# Mutating a nanobody against a four-helix bundle protein

The nanobody covered a patch on a four-helix bundle protein where two helical stretches and their adjoining loops placed acidic side chains beside hydrophobic ones.

Target sequence: MYNKNNNFTALIVWQKAHNFVLGVYKITSKFPKEEIYILTSQFRKAAISIPANIAEGYKKSGKKDKIQFYDIAQGSLEECRYYIILSNDLEYGKFEELYQKLEEVSKLLSKYSSTIKNSEF

Starting nanobody: QVQLQESGGGLEQAGDSLRLSCAASGLTSSISVTGWFRQAPGKEREFVAYISSSSGNTYYTNSVKGRFTISRDNAKNTVYLQMNSLKPEDTAVYYCARWEVTKTSSGKKAYYYWGQGTQVTVSS

A model of the two together, with the target as the first chain:
Amino acid sequence: MYNKNNNFTALIVWQKAHNFVLGVYKITSKFPKEEIYILTSQFRKAAISIPANIAEGYKKSGKKDKIQFYDIAQGSLEECRYYIILSNDLEYGKFEELYQKLEEVSKLLSKYSSTIKNSEF
Amino acid sequence: QVQLQESGGGLEQAGDSLRLSCAASGLTSSISVTGWFRQAPGKEREFVAYISSSSGNTYYTNSVKGRFTISRDNAKNTVYLQMNSLKPEDTAVYYCARWEVTKTSSGKKAYYYWGQGTQVTVSS
């Protein structure tokens, strides 16, 4: 509704990362209530950080500055991979679909970041 | 109810090995994950490794892969962290932690247990 001035929303990698965040919120809503300030909170925080840092990197003018934010997003993505594995070992739900969404974001972010690193802009 | 006691910490030289133990009592669940966290001075506590009670699956943070091995002895209710090729950056207080999950009539309930910590110091 209020995204008309948000040009990072045209990035496929951001769109997939945002959809991943929505998936994290859906599945963590089913976690035991004891997790609210522990695993639920940490998982959601790491997930949000992915599209947030993609958006911030998009607004930077320099290649080095952009890559710094994309590296932060990559780190948060790895943190989410850990949380999926842990949540699965604790038998908190079915994580196959969410894991596939994460892997798609991982591939897209790696390609996007590599393109920026190798570009002349 | 669940009690965790770490042992095996100490002072080591870089390149040496050390084995930490986490002895557990009062265990109540078959669905659990037991693992290790560490906290270096002035830093946040960070995850190191865990082992799942049901699957035996292990997971390691990247900085310790290939150097640290987590294992368990179910007869002794003990989880071990074998730390090889120690580096000065491994210096920290190491905490054992255990997550237990039980089914209840209203869903699932999680319980978290932490040990008191054991100091590991690695000099160069």

Residues are numbered sequentially along each chain, not by an antibody convention. All structures and outcomes described here were predicted by computation, and none was measured.

At the outset, the binder's framework residue F47 and its CDR2 loop covered target residues Y82, I85, L86 and D89. CDR1 lay over target L86, L90 and E91, while CDR3 reached from L90, E91 and Y92 across to P32, E34, E35 and I38. Each mutant was made from, and compared with, the current lead, initially the starting nanobody. All mutations were in the binder.

## S52N/Y59P

The complex formed by the target and the binder bearing S52N/Y59P was likely about as tight as with the current lead, which was retained. In CDR2, Y59 had rested against target Y82 and I85, whereas proline only grazed I85. N52 stayed against target D89 and added a hydrogen bond to its backbone, and binder W99 gained one to target E35. Gains and losses may have cancelled.

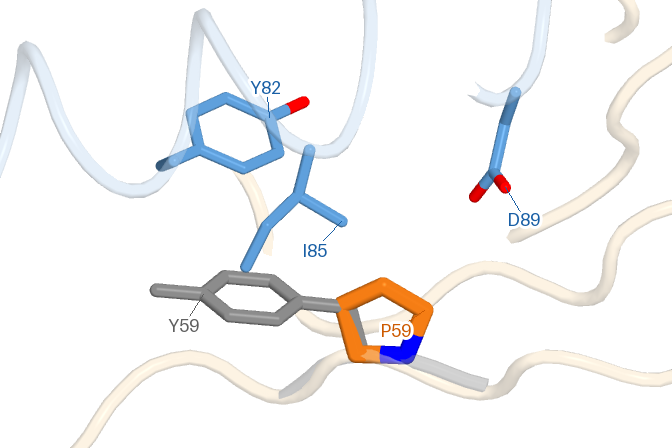
Y59P near target Y82, I85 and D89, with the old side chain gray, the new one orange and target residues blue. Only one of the repeated predictions is pictured each time, with dashes for its possible hydrogen bonds; the text follows the consensus of the predictions, so the two can differ.

## S54D/W99F

With S54D/W99F, predicted binding got worse, and the mutant could not be placed reliably on the target. S54 in CDR2 had brushed target E91, so an aspartate there may have been repelled. W99 in CDR3 had leaned on target L90, and phenylalanine may have fitted differently. The two effects could not be separated.

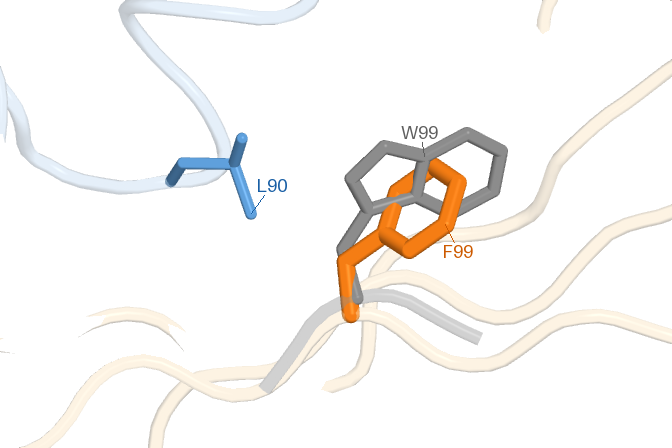
W99F beside target L90.

## S52N/N57E/Y59R

Predicted affinity after S52N/N57E/Y59R stood far below that of the current lead, and no dependable binding mode emerged. S52N had been tolerated earlier, directing suspicion to the other CDR2 mutations. N57E replaced a hydrogen-bond partner of target D89 with a like charge, while Y59R put a charged group where a ring had covered target Y82 and I85.

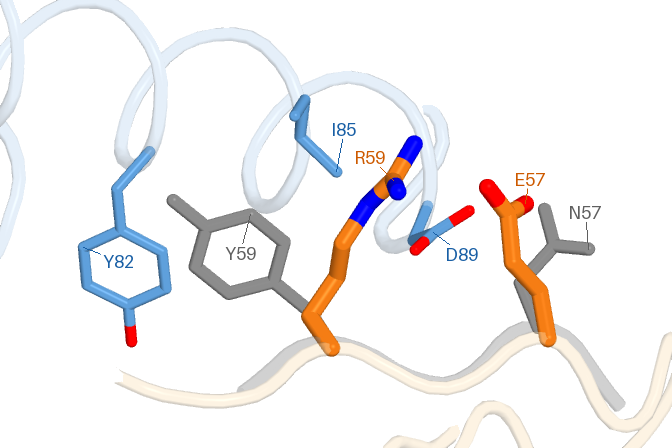
Y59R and N57E overlaid on the earlier design's pose, with target Y82, I85 and D89.

## S32A/Y112H

The binder bearing S32A/Y112H likely formed a much tighter complex and became the current lead. In CDR3, histidine preserved the tyrosine's hydrogen bond to target E35 and its contact with I38, but pressed less on E35. In CDR1, position 32 went from no lasting contact to a light touch on target L90. Binder K109 also settled against target E34. These modest shifts did not fully explain so large a gain.

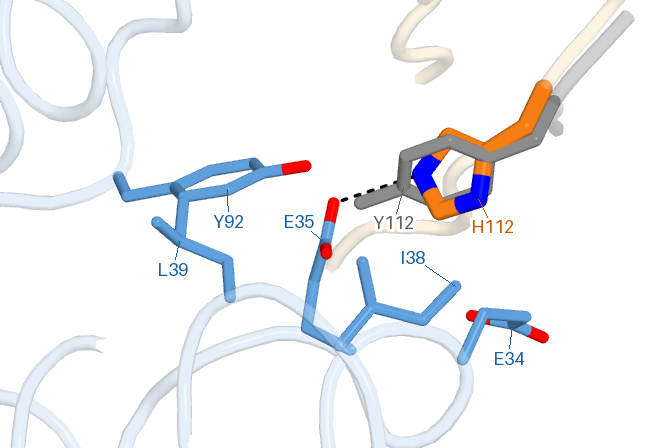
Y112H among target E34, E35, I38, L39 and Y92.

## T34N/T102V/H112Y

When it came to T34N/T102V/H112Y, modelled binding got worse. Binder positions 34 in CDR1 and 102 in CDR3 made no consistent contact before or after. The restored Y112 still hydrogen-bonded to target E35 and lay against I38, but binder A110 lost its contact with target P32. A shift in CDR3 was one possible cause.

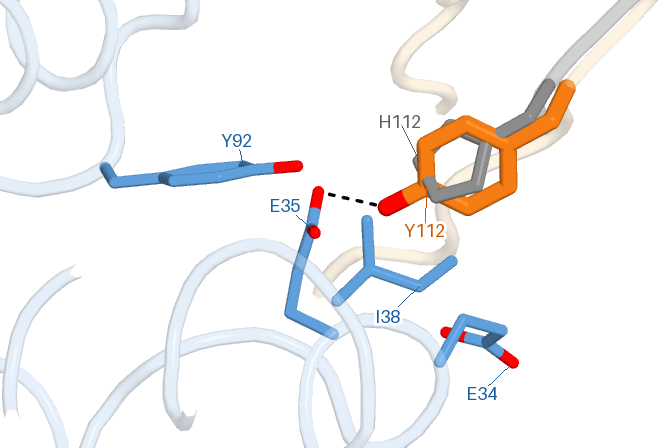
H112Y with target E34, E35, I38 and Y92.

## W99I/T102V/K109R

Computed affinity after W99I/T102V/K109R stood above that of the current lead, and all three CDR3 mutations were carried forward. Isoleucine maintained the tryptophan's contact with target L90 using less bulk, while V102 stayed off the target. K109 had lain against target E34; arginine added a salt bridge to it, despite approaching the positive target K33. Binder H112 also gained contact with target E35. Compact packing and charge pairing may both have helped.

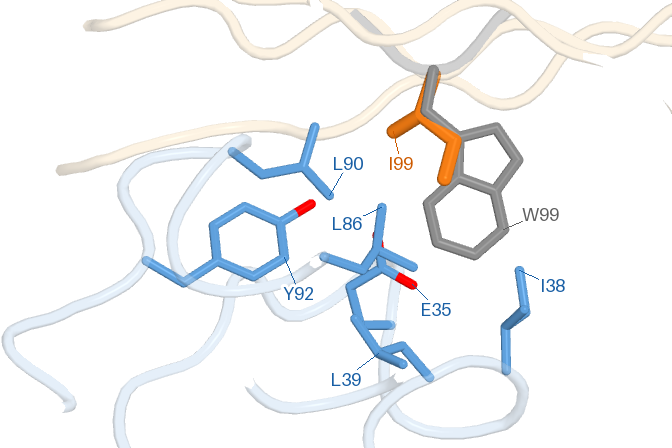
W99I with target E35, I38, L39, L86, L90 and Y92.

## Y59E/A110K

The complex with the binder bearing Y59E/A110K was likely far looser than with the current lead, and its geometry was uncertain. A110 in CDR3 had nestled against target P32 and E35 while forming a backbone hydrogen bond to E34, a close approach that may have left no room for lysine. Y59E also exchanged the ring covering target Y82 and I85 for a negative charge near an acidic surface.

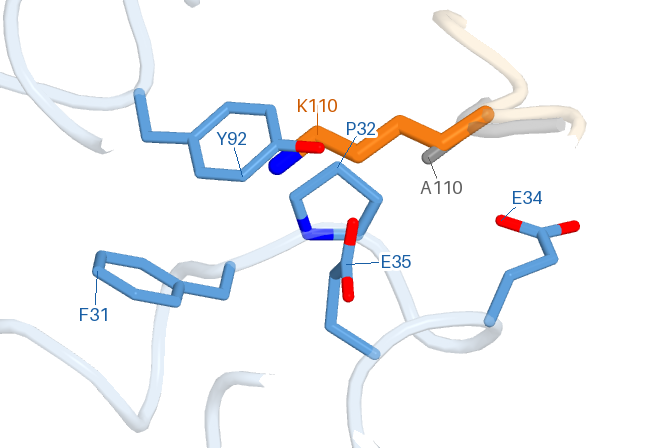
A110K overlaid on the earlier design's pose, with target F31, P32, E34, E35 and Y92.

## I31Y/K108M/A110V

With I31Y/K108M/A110V, predicted binding got much worse. In CDR1, Y31 gained a hydrogen bond to target E91 but gave up isoleucine's contact with L90. In CDR3, M108 traded lysine's hydrogen bond to the E91 backbone for contact with target P32 and Y92. V110 touched target P32, E34 and Y92 but lacked alanine's backbone hydrogen bond. Binder V101 and R109 also lost packing, suggesting a displaced loop that a new salt bridge from binder K103 to target E91 could not offset.

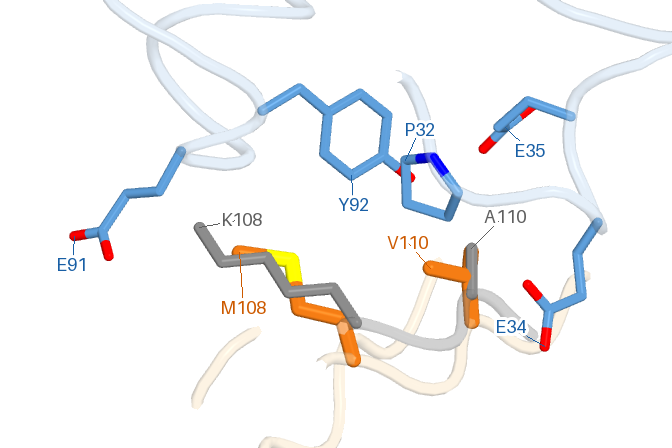
A110V and K108M with target P32, E34, E35, E91 and Y92.

## Y59Q/I99W/H112I

Expected affinity after Y59Q/I99W/H112I stood far below that of the current lead. Q59 retained contact with target I85 but lost Y82. I112, whose side chain cannot hydrogen-bond, forfeited histidine's link to target E35 and only skimmed I38. W99 reached E35 with a hydrogen bond and remained against target L90, but this apparently did not compensate.

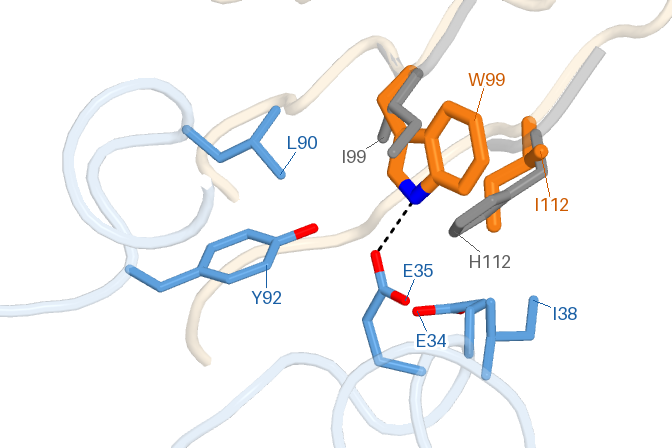
I99W and H112I with target E34, E35, I38, L90 and Y92.

## S54A/V101F

The binder bearing S54A/V101F likely formed a far looser complex, with no well-defined orientation. S54 had made no lasting contact in the current lead, whereas V101 in CDR3 had fitted against target L90 and Y92. Crowding by the larger phenylalanine was the more plausible cause, although it was not tested alone.

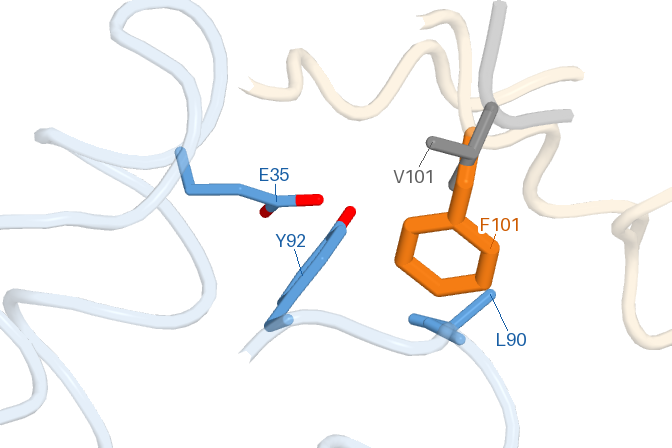
V101F overlaid on the earlier design's pose, with target E35, L90 and Y92.

## Y59G/R109H

As for Y59G/R109H, modelled binding got much worse. Glycine removed the contacts with target Y82 and I85, and binder Y50 lost a hydrogen bond to the target L86 backbone. H109 still lay against target E34, but this mostly uncharged residue offered a hydrogen bond in place of arginine's salt bridge. Both ends of the interface thus gave something up.

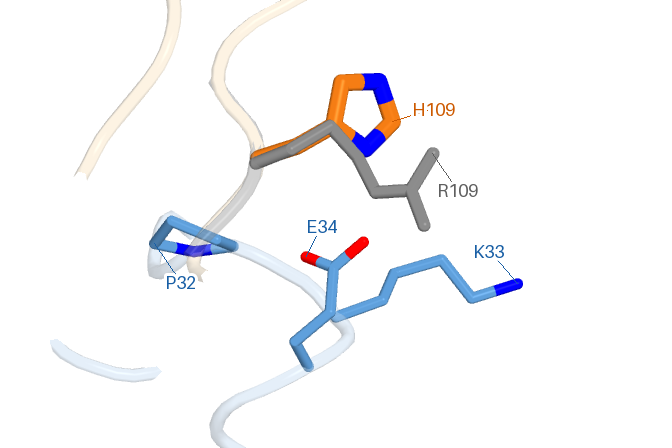
R109H beside target P32, K33 and E34.

## Y50L/S52T/Y59L

Predicted affinity after Y50L/S52T/Y59L stood far below that of the current lead. In CDR2, Y50 had spanned target Y82, L86 and D89, hydrogen-bonding to D89 and the L86 backbone; leucine kept none of this. L59 reached target Y82 but not I85, and binder F47 lost Y82. New hydrogen bonds from binder T52 and S55 to D89 seemed a poor substitute for broad aromatic coverage.

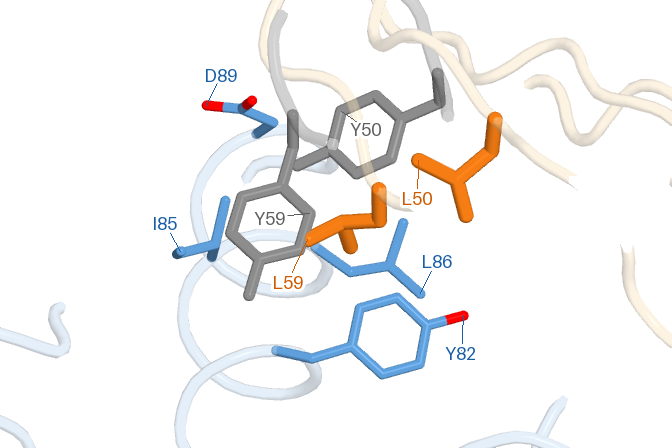
Y50L and Y59L with target Y82, I85, L86 and D89.

## S54K/K108R/H112Y

The complex with the binder bearing S54K/K108R/H112Y was likely no different in strength, so the current lead remained. K54 formed a salt bridge with target E91 where serine had been idle, and R108 preserved the hydrogen bond to that residue's backbone. Y112 engaged target E35 and I38 much as histidine had. Binder Y50 and A110 each lost an interaction, perhaps offsetting the new charge pair.

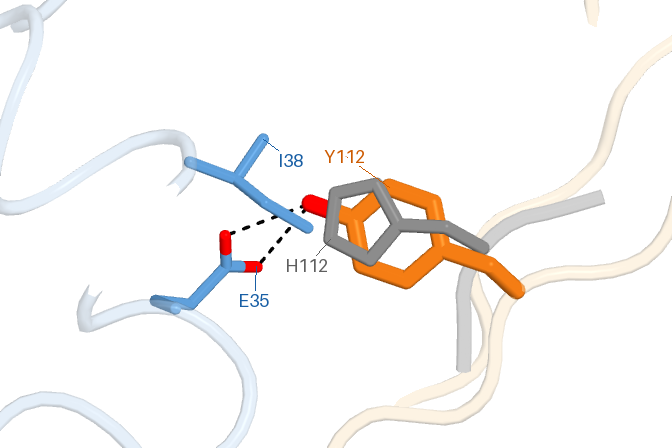
H112Y beside target E35 and I38.

## I99W/H112Y

When it came to I99W/H112Y, computed binding got much worse. Both positions had reverted to their starting residues. W99 only brushed target L90 and E35, losing isoleucine's firmer contact with L90. Y112 kept the hydrogen bond to E35, but neither it nor binder A110 pressed against that residue any longer. The two larger rings together may have hindered the seating of CDR3.

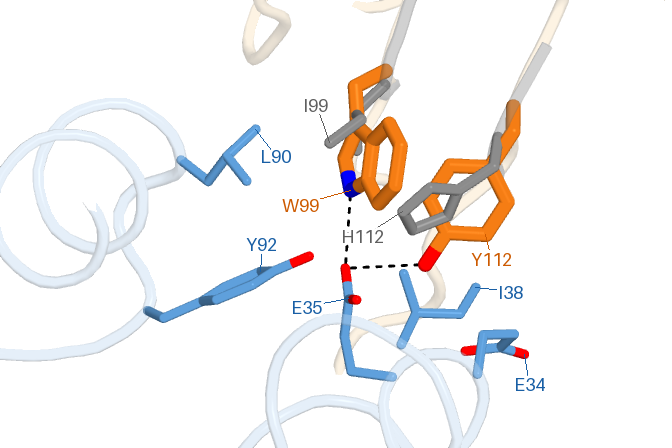
H112Y and I99W with target E34, E35, I38, L90 and Y92.

## S29A/V101T

Predicted affinity after S29A/V101T stood above that of the current lead, and this mutant replaced it. Position 29 in CDR1 stayed clear of the target. T101, similar in shape to valine, remained against target Y92 and exchanged packing with L90 for a hydrogen bond to its backbone. That bond was a plausible source of the gain, although S29A could have contributed and binder Y50 lost its bond to the target L86 backbone.

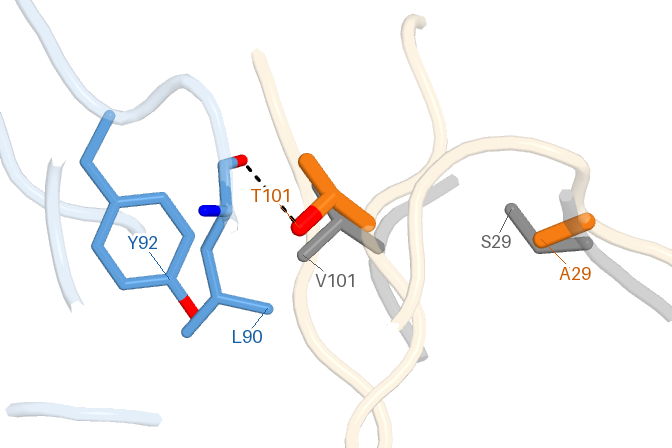
V101T and S29A, shown with target L90 and Y92.

## I99L/T101W

The binder bearing I99L/T101W likely formed a far looser complex and could not be positioned with confidence. Tryptophan removed the hydroxyl that had bonded to the target L90 backbone and added bulk beside Y92. As with phenylalanine, a ring at position 101 may have been too large, though leucine's different branching at 99 could also have disturbed contact with L90.

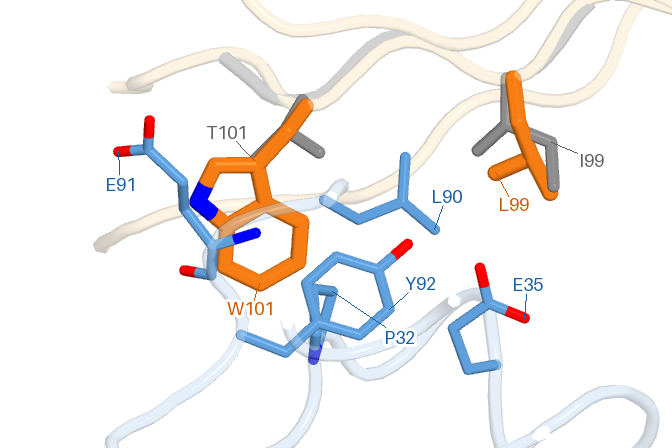
T101W and I99L overlaid on the earlier design's pose, with target P32, E35, L90, E91 and Y92.

## I31R/H112R

With I31R/H112R, modelled binding got much worse, even though the arginines formed salt bridges with target E91 and E35, respectively. R31 lost isoleucine's contact with target L90. R112 stayed against target I38, but binder A110 drew away from E35. Long, flexible side chains that are costly to strip of water may have fitted less well than the compact residues they replaced.

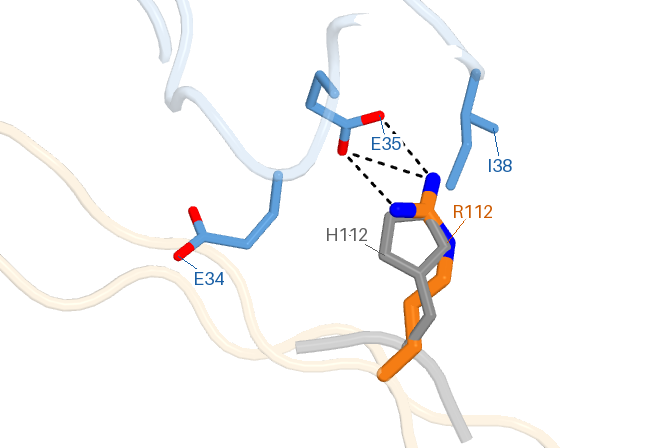
H112R with target E34, E35 and I38.

## V33T/S52H/K108T

Expected affinity after V33T/S52H/K108T stood level with that of the current lead, which was kept. In CDR1, T33 touched target L86 and L90 more lightly than valine had. H52 added a hydrogen bond to the target D89 backbone, while binder N57 lost its bond to D89. T108 exchanged the link to the target E91 backbone for contact with P32. These trades appeared to balance.

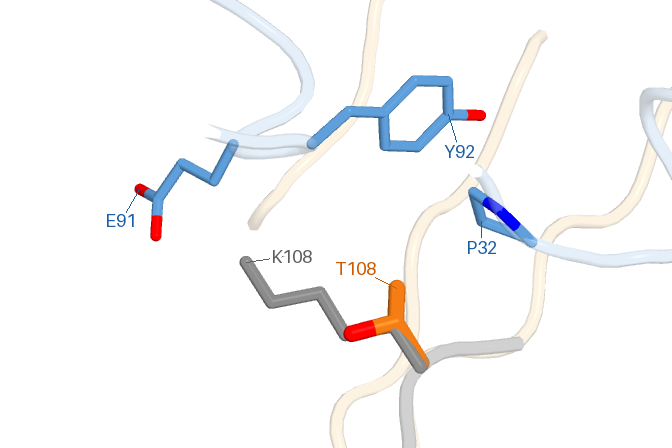
K108T with target P32, E91 and Y92.

## The final design

The best design carried S29A/S32A/W99I/V101T/T102V/K109R/Y112H. It was predicted to bind far better than the starting nanobody, with a confidently modelled interface.

Final nanobody: QVQLQESGGGLEQAGDSLRLSCAASGLTASIAVTGWFRQAPGKEREFVAYISSSSGNTYYTNSVKGRFTISRDNAKNTVYLQMNSLKPEDTAVYYCARIETVKTSSGKRAYHYWGQGTQVTVSS

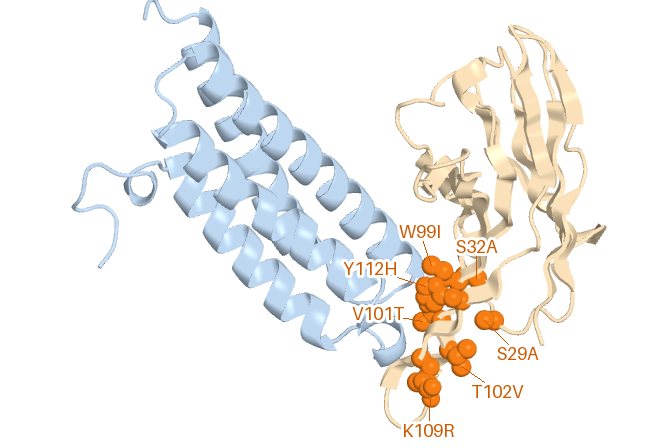
The whole final complex, with the target pale blue, the binder pale orange and side chains that differ from the start as orange spheres.

## What this target wants from a binder

Because mutations came in groups, these preferences are inferences. Over target Y82, I85, L86 and D89, the predictions favored aromatic coverage from binder F47, Y50 and Y59, with polar residues at 52 and 57 meeting D89. Every mutant that replaced Y59 fared much worse, except the one with proline.

Around target L90 and Y92, they favored compact binder residues: isoleucine at 31 and 99, and threonine at 101 to bond to the backbone. At target E34 and E35, they favored arginine at 109, alanine at 110 and a hydrogen-bonding ring at 112, preferably histidine. Binder positions 33, 52 and 108 tolerated some variation.

The predictions argued against bulk at binder positions 101 and 110, restoring both large rings at 99 and 112, and placing acidic residues near target D89 or E91. They also discouraged giving up close hydrophobic contact merely to add a salt bridge.